Interviewer: What chemical problem does this site pose for a binder?

Designer: It is a helical surface of mixed character. Leucines offer greasy patches, but arginines, lysines, glutamates and an aspartate crowd around them. A binder has to cover the leucines with nonpolar or aromatic side chains and still give the charged and polar neighbours something suitable to meet.

Interviewer: The target is a phospholipase D-like domain-containing protein from Bacillaceae, and the binder is a nanobody. Here are both starting sequences, numbered sequentially along each chain as shown rather than by an antibody scheme.
Target: MERISITKLLVLYEEVSYFLETVTVEDSLSIQEKLEENTYVKERLHKLFPNLTSTEIYNILLMFKIQRERLRSKENKVDFVGTFPTNIDSDLRQTISVVRQIILEAEKSILITGYSISEFISEIIDLLLLKSRQGINVQFFIDKGVNGQAFFDQKLRNANFKVYKYKRNESFSSLHAKIIVSDNKKAFVSSSNLSYNGIVNNIEIGTLVTGEKVKSISNLFEKLLNRDLFFELT
Starting nanobody: QVQLQESGGGLVEAGGSLRLSCLGSGLTLSTFLVGWFRQAPGKEREFVASISMSGGSTNYADSVKGRFTISRDNAKNTVYLQMSSLKPEDTAVYYCAGYSATEGSVWGQGTQVTVSS
How does the nanobody sit on the target at the outset?

Designer: Every structure and every outcome we discuss is computed, not measured. In the starting model, L33 in CDR1 covers the target's L104 and L130, and M53 in CDR2 also meets L104. F37 and F47, from the framework, reach L130, with F47 touching R133 too. N59 in CDR2 lies by R133 and Q134. In CDR3, Y99 covers D126, L127 and L130, A101 sits by R100 and Q101, and S105 meets E123. Each mutant is compared with the parent sequence, meaning the best design so far.

Interviewer: Start with A101Q, in CDR3. What does the alanine do?

Designer: A101 rests against the target's Q101, and its backbone hydrogen-bonds to the target's R100. The substitution puts a long polar side chain in place of a methyl group. It is predicted to destabilize the complex severely, so the parent sequence stands. The model no longer settles on a reliable placement, which leaves no new contacts to read. The likely problem is size: glutamine may be too big for a spot that alanine fits.

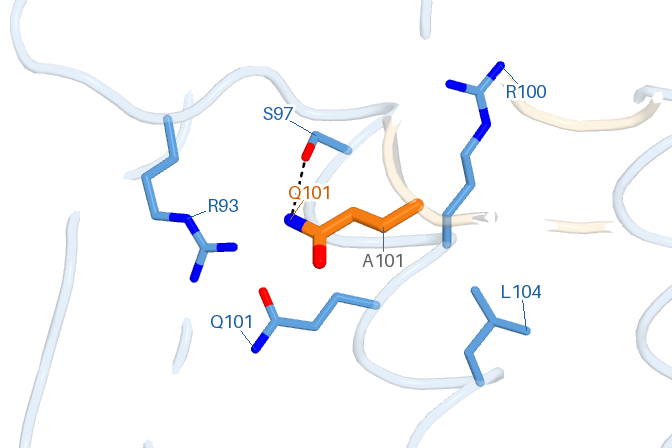
A101Q in close-up, with the old side chain gray, the new one orange and target residues including R100, Q101 and L104 in blue. Dashes in these pictures mark polar contacts in a single prediction; a bond that most other predictions lack is treated as absent in the text.

Interviewer: Next, Y99K, also in CDR3. There is an acidic residue nearby, so what is at stake?

Designer: Y99 lies over the target's L127 and L130 and touches D126. Lysine could in principle attract that aspartate, but it gives up the aromatic ring. Predicted affinity is far lower, and the parent sequence is kept. The nanobody's position becomes too uncertain to interpret. Presumably a charged chain is a poor replacement for an aromatic one over two leucines, even with an acid close by.

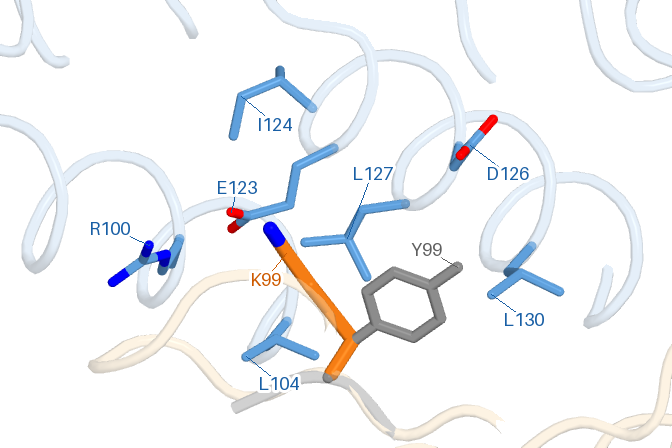
Y99K laid onto the parent pose, near the target's D126, L127 and L130.

Interviewer: What about S105P, further along CDR3?

Designer: S105 packs against the target's E123. Proline is less polar and makes the backbone more rigid. Computed binding goes down, though less drastically than for the two mutants before it, and the parent sequence remains. P105 still meets E123. Elsewhere, S50 gains a hydrogen bond to Q134 and the backbone of A101 gains one to S97, while Y99 loses its contact with D126. That loss may contribute, but the contacts as a whole don't explain the drop.

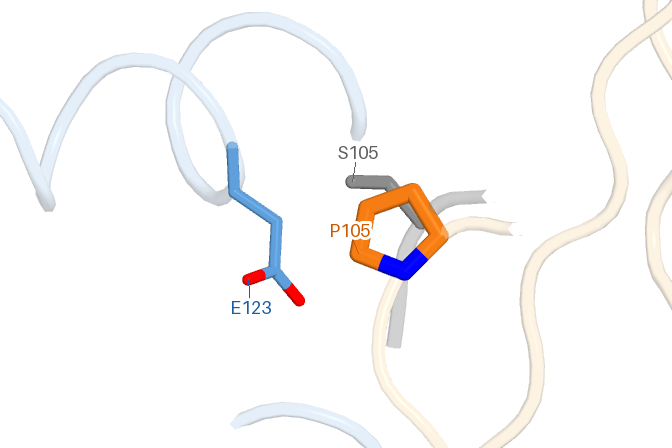
S105P beside the target's E123.

Interviewer: Now a double mutant, L33I/I51P. One residue is in CDR1, the other in CDR2.

Designer: L33 covers the target's L104 and L130. I51 is more peripheral, with only a slight contact to Q134. The first substitution swaps one branched nonpolar side chain for another; the second introduces a proline. Together they are predicted to destabilize the complex strongly, so neither is carried forward. No dependable arrangement emerges from the model. Proline's rigidity is a plausible culprit, but the pair was not separated, so L33I can't be cleared or blamed.

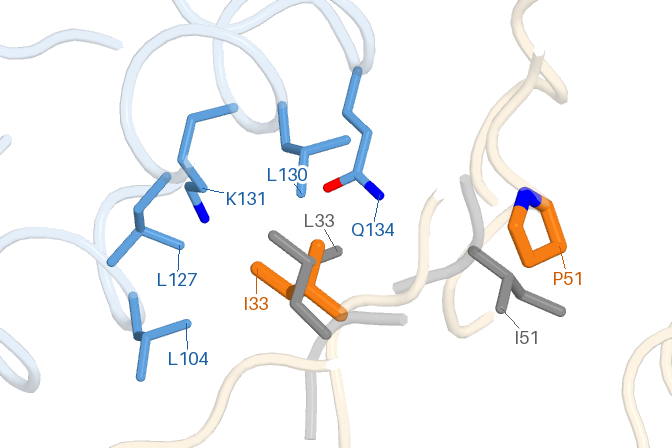
L33I/I51P, with the target's L104, L130 and Q134 among the residues drawn.

Interviewer: N59D changes a single CDR2 residue. What does the asparagine contribute?

Designer: N59 packs against the target's R133 and Q134, and its side chain hydrogen-bonds to the backbone of R133. Aspartate is nearly the same size but carries a negative charge. Predicted binding is improved, and N59D enters the parent sequence. D59 keeps its contact with R133 and Q134 but loses the hydrogen bond to the R133 backbone, while S50 gains one to Q134. A likely reason is charge: an acid suits a neighbouring arginine better than a neutral amide does.

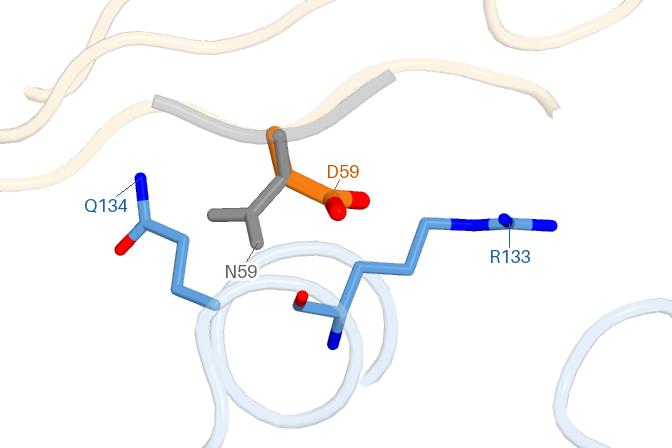
N59D next to the target's R133 and Q134.

Interviewer: Then M53A/D59N, which shortens one CDR2 side chain and restores the original asparagine at another.

Designer: In the parent sequence, M53 meets the target's L104, and D59 lies against R133 and Q134. The double mutant is predicted to bind much more weakly, and D59 and M53 both stay. Its modelled position is not trustworthy enough to list contacts. Since N59 was present in the starting design, which did give a clear model, D59N alone seems unlikely to account for so large a loss. That points towards the missing bulk of methionine over L104, although M53A was never tried alone.

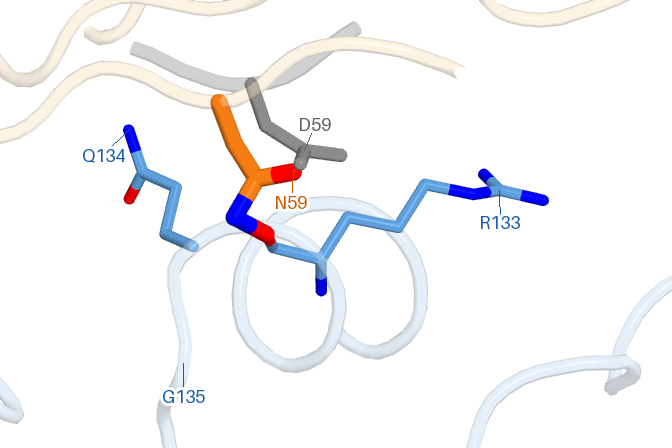
The D59N part of the double mutant, near the target's R133 and Q134.

Interviewer: Back to position 105, this time with S105N. What does the serine do in the current parent?

Designer: It packs against the target's E123 and hydrogen-bonds to it, including through its own backbone. Asparagine is also polar and can hydrogen-bond, but it is larger. Computed binding falls sharply, and serine is retained. The model loses its grip on where the nanobody sits. The extra size may be what hurts, since polarity is preserved, but without a clear model that remains a guess.

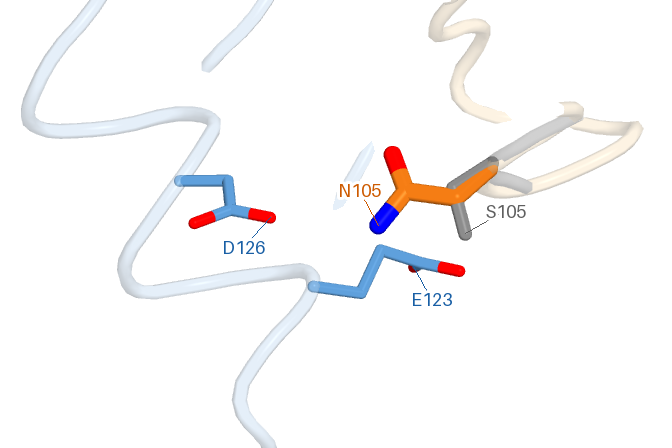
S105N laid onto the parent pose, near the target's E123 and D126.

Interviewer: S52N makes a similar swap in CDR2. Does S52 matter to the interface?

Designer: It has only a marginal contact with the target's Q134. Predicted binding is essentially unchanged, so the substitution is not adopted. N52 has the same marginal contact, which fits a position at the edge where a somewhat larger polar residue changes little.

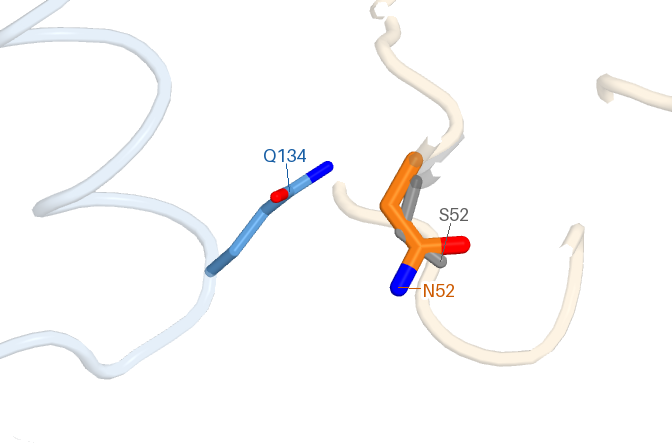
S52N near the target's Q134.

Interviewer: L33F/Y99R changes two of the residues that cover the leucines. What do they touch at this stage?

Designer: L33 covers the target's L104 and L130. Y99 spans E123, D126, L127 and L130. The pair makes one side chain bulkier and aromatic, and turns the other from aromatic to positively charged. It is predicted to destabilize the complex heavily, and the parent sequence is unchanged. No credible set of contacts replaces the old one. Losing the ring at position 99 could be enough, but this mutant alone can't say which substitution does the damage.

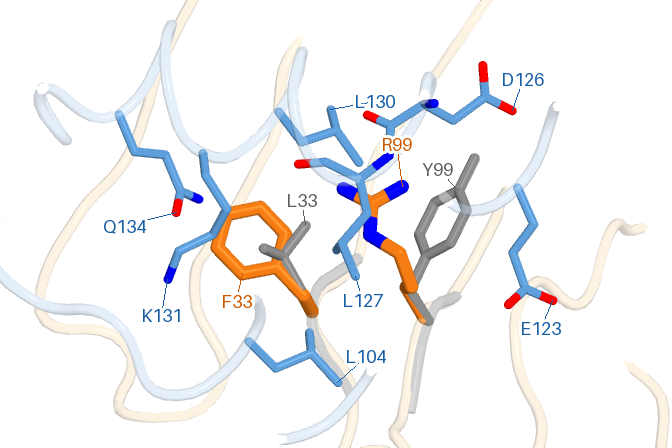
L33F/Y99R laid onto the parent pose, with the target's L104, E123, D126, L127 and L130 among the residues drawn.

Interviewer: Y99R on its own should help separate them.

Designer: It starts from the same parent, with Y99 against E123, D126, L127 and L130. Predicted affinity is again far lower, and tyrosine stays. As with the pair, the model can't place the nanobody reliably. So Y99R is sufficient for a large predicted loss, while the effect of L33F remains unknown. Arginine behaves like lysine here: two nearby acids don't appear to make up for losing the aromatic ring over the leucines.

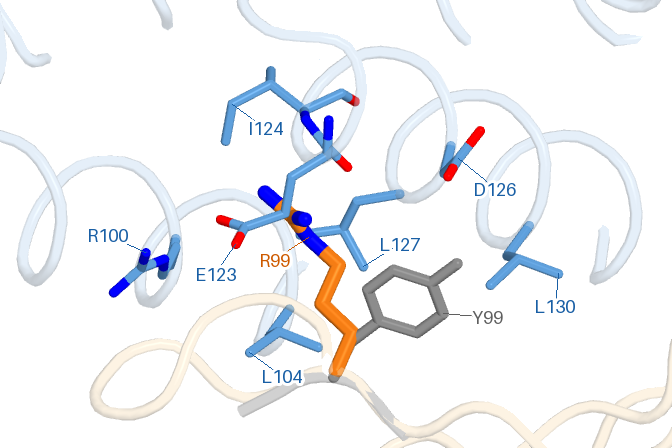
Y99R alone, laid onto the parent pose near the target's E123, D126, L127 and L130.

Interviewer: S50Y/G104H adds an aromatic ring in CDR2 and another in CDR3. What is there now?

Designer: S50 hydrogen-bonds to the target's Q134. G104 has only slight contact with R100 and E123. Both substitutions replace very small residues with much larger ones. Predicted binding is greatly reduced, and neither is kept. The modelled interface is no longer well defined. Crowding is the simplest explanation, but whether it arises at position 50, at 104 or at both is unresolved.

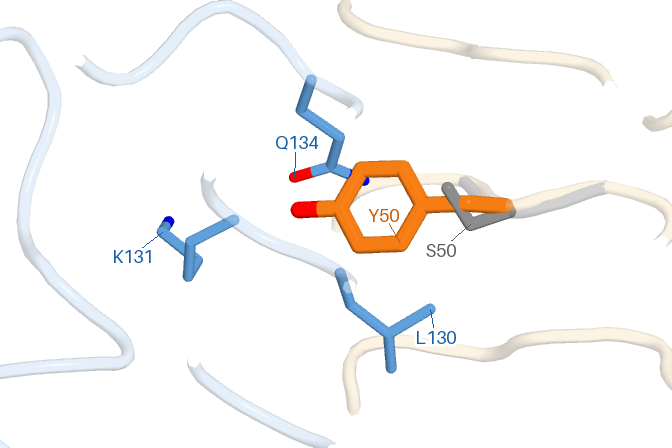
The S50Y part of the double mutant laid onto the parent pose, near the target's L130, K131 and Q134.

Interviewer: Y99F keeps the ring and removes only the hydroxyl. What does that test?

Designer: It asks whether the tyrosine needs its polar end. Y99 still touches E123, D126, L127 and L130 in the parent sequence. The mutant is predicted to bind less well, without the collapse seen for lysine and arginine, and Y99 is retained. F99 still covers D126, L127 and L130 but no longer reaches E123, and the backbone hydrogen bond from S105 to E123 disappears. The hydroxyl probably helps at this acidic edge.

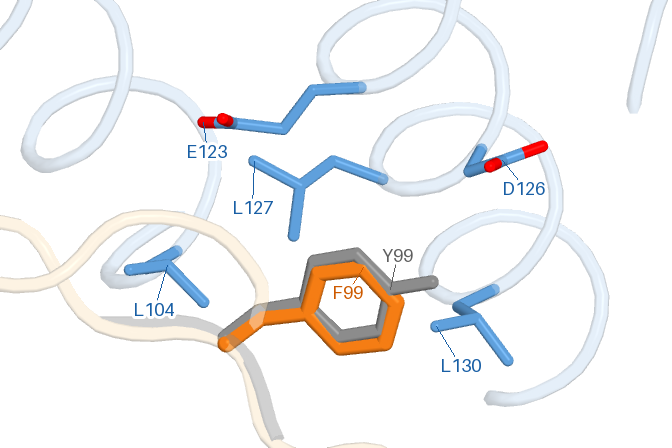
Y99F over the target's L127 and L130, with E123 and D126 nearby.

Interviewer: Next door, S100G strips a side chain down to hydrogen. Is S100 doing much?

Designer: Very little directly: it has slight contact with the target's R100 and L104. Even so, the mutant is predicted to stabilize the complex, and S100G joins N59D in the parent sequence. G100 has the same slight contacts, while the backbone of T102 gains a hydrogen bond to R100. Glycine's small size and flexibility may let the loop settle better, though that is only an inference.

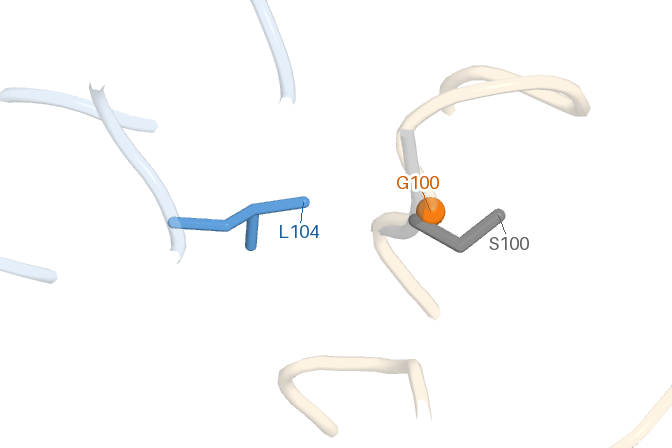
S100G near the target's L104.

Interviewer: S57T/S105V pairs a CDR2 substitution with another change at position 105.

Designer: S57 has a faint contact with the target's Q134. S105 packs against E123 and hydrogen-bonds to it through its backbone. Threonine adds a methyl group at one position, and valine replaces a hydroxyl with a compact nonpolar side chain at the other. Predicted affinity is higher, and both substitutions are carried forward. T57 now packs properly against Q134, and V105 still covers E123. The T102 backbone hydrogen bond to R100 is lost, so that bond can't be essential to the improvement. Slightly more nonpolar surface may help, but the two substitutions can't be credited separately.

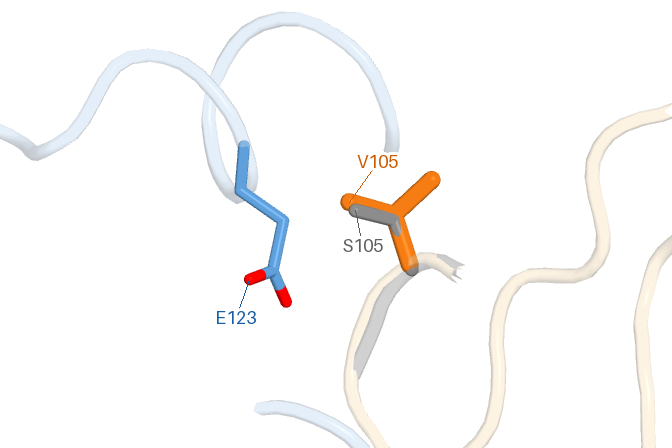
The S105V part of the double mutant, beside the target's E123.

Interviewer: Y99F comes up once more, now against this newer parent. What is the tyrosine touching?

Designer: Only the target's L127 and L130. This time computed binding stays about level, so tyrosine remains by default. F99 covers the same two leucines. With no contact to E123 or D126 for the tyrosine to lose, the hydroxyl seems to matter less; the aromatic ring is what both versions share.

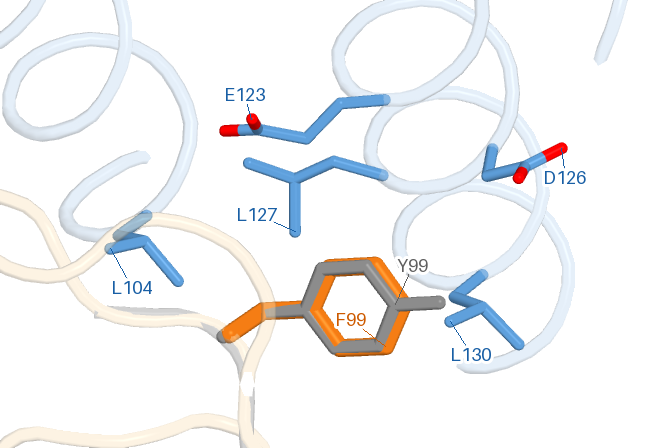
Y99F in the newer parent, with the target's L127 and L130 among the residues drawn.

Interviewer: Which sequence comes out best overall, and how does it differ from the start?

Designer: The best is the parent sequence that now carries N59D, S100G, S57T and S105V. Its predicted affinity is much higher than that of the starting design, and its modelled interface is well defined. D59 now forms a salt bridge with the target's R133, S50 hydrogen-bonds to Q134, and the backbone of A101 hydrogen-bonds to both S97 and R100.
Final nanobody: QVQLQESGGGLVEAGGSLRLSCLGSGLTLSTFLVGWFRQAPGKEREFVASISMSGGTTDYADSVKGRFTISRDNAKNTVYLQMSSLKPEDTAVYYCAGYGATEGVVWGQGTQVTVSS

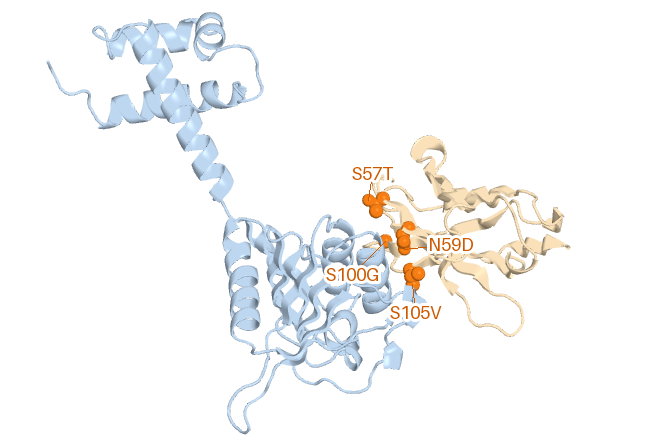
The whole final complex, with the target in pale blue, the nanobody in pale orange and the side chains that differ from the start as orange spheres.

Interviewer: So what does this target want from a binder?

Designer: The predictions favor an aromatic residue at position 99, over the target's L127 and L130. Tyrosine is the safer choice, since phenylalanine is worse in one parent and equal in another; lysine and arginine are to be avoided. Around that ring, L33 and F47 cover L130, and M53 covers L104. Keeping them nonpolar and well sized is sensible, though changes at 33 and 53 were tested only in pairs and F47 was never varied.

At position 59, the predictions favor an acid facing R133. Position 101 wants something small, because glutamine there costs a great deal. Glycine is favored at 100. At 105, beside E123, a compact side chain looks best: valine does well alongside S57T, while proline is worse and asparagine much worse. Threonine at 57 suits Q134, with the same caveat about shared credit. Position 52 tolerates a modest polar change. Large aromatic residues at 50 and 104 together are best avoided, as is the L33I/I51P pair, even though neither result identifies the substitution responsible.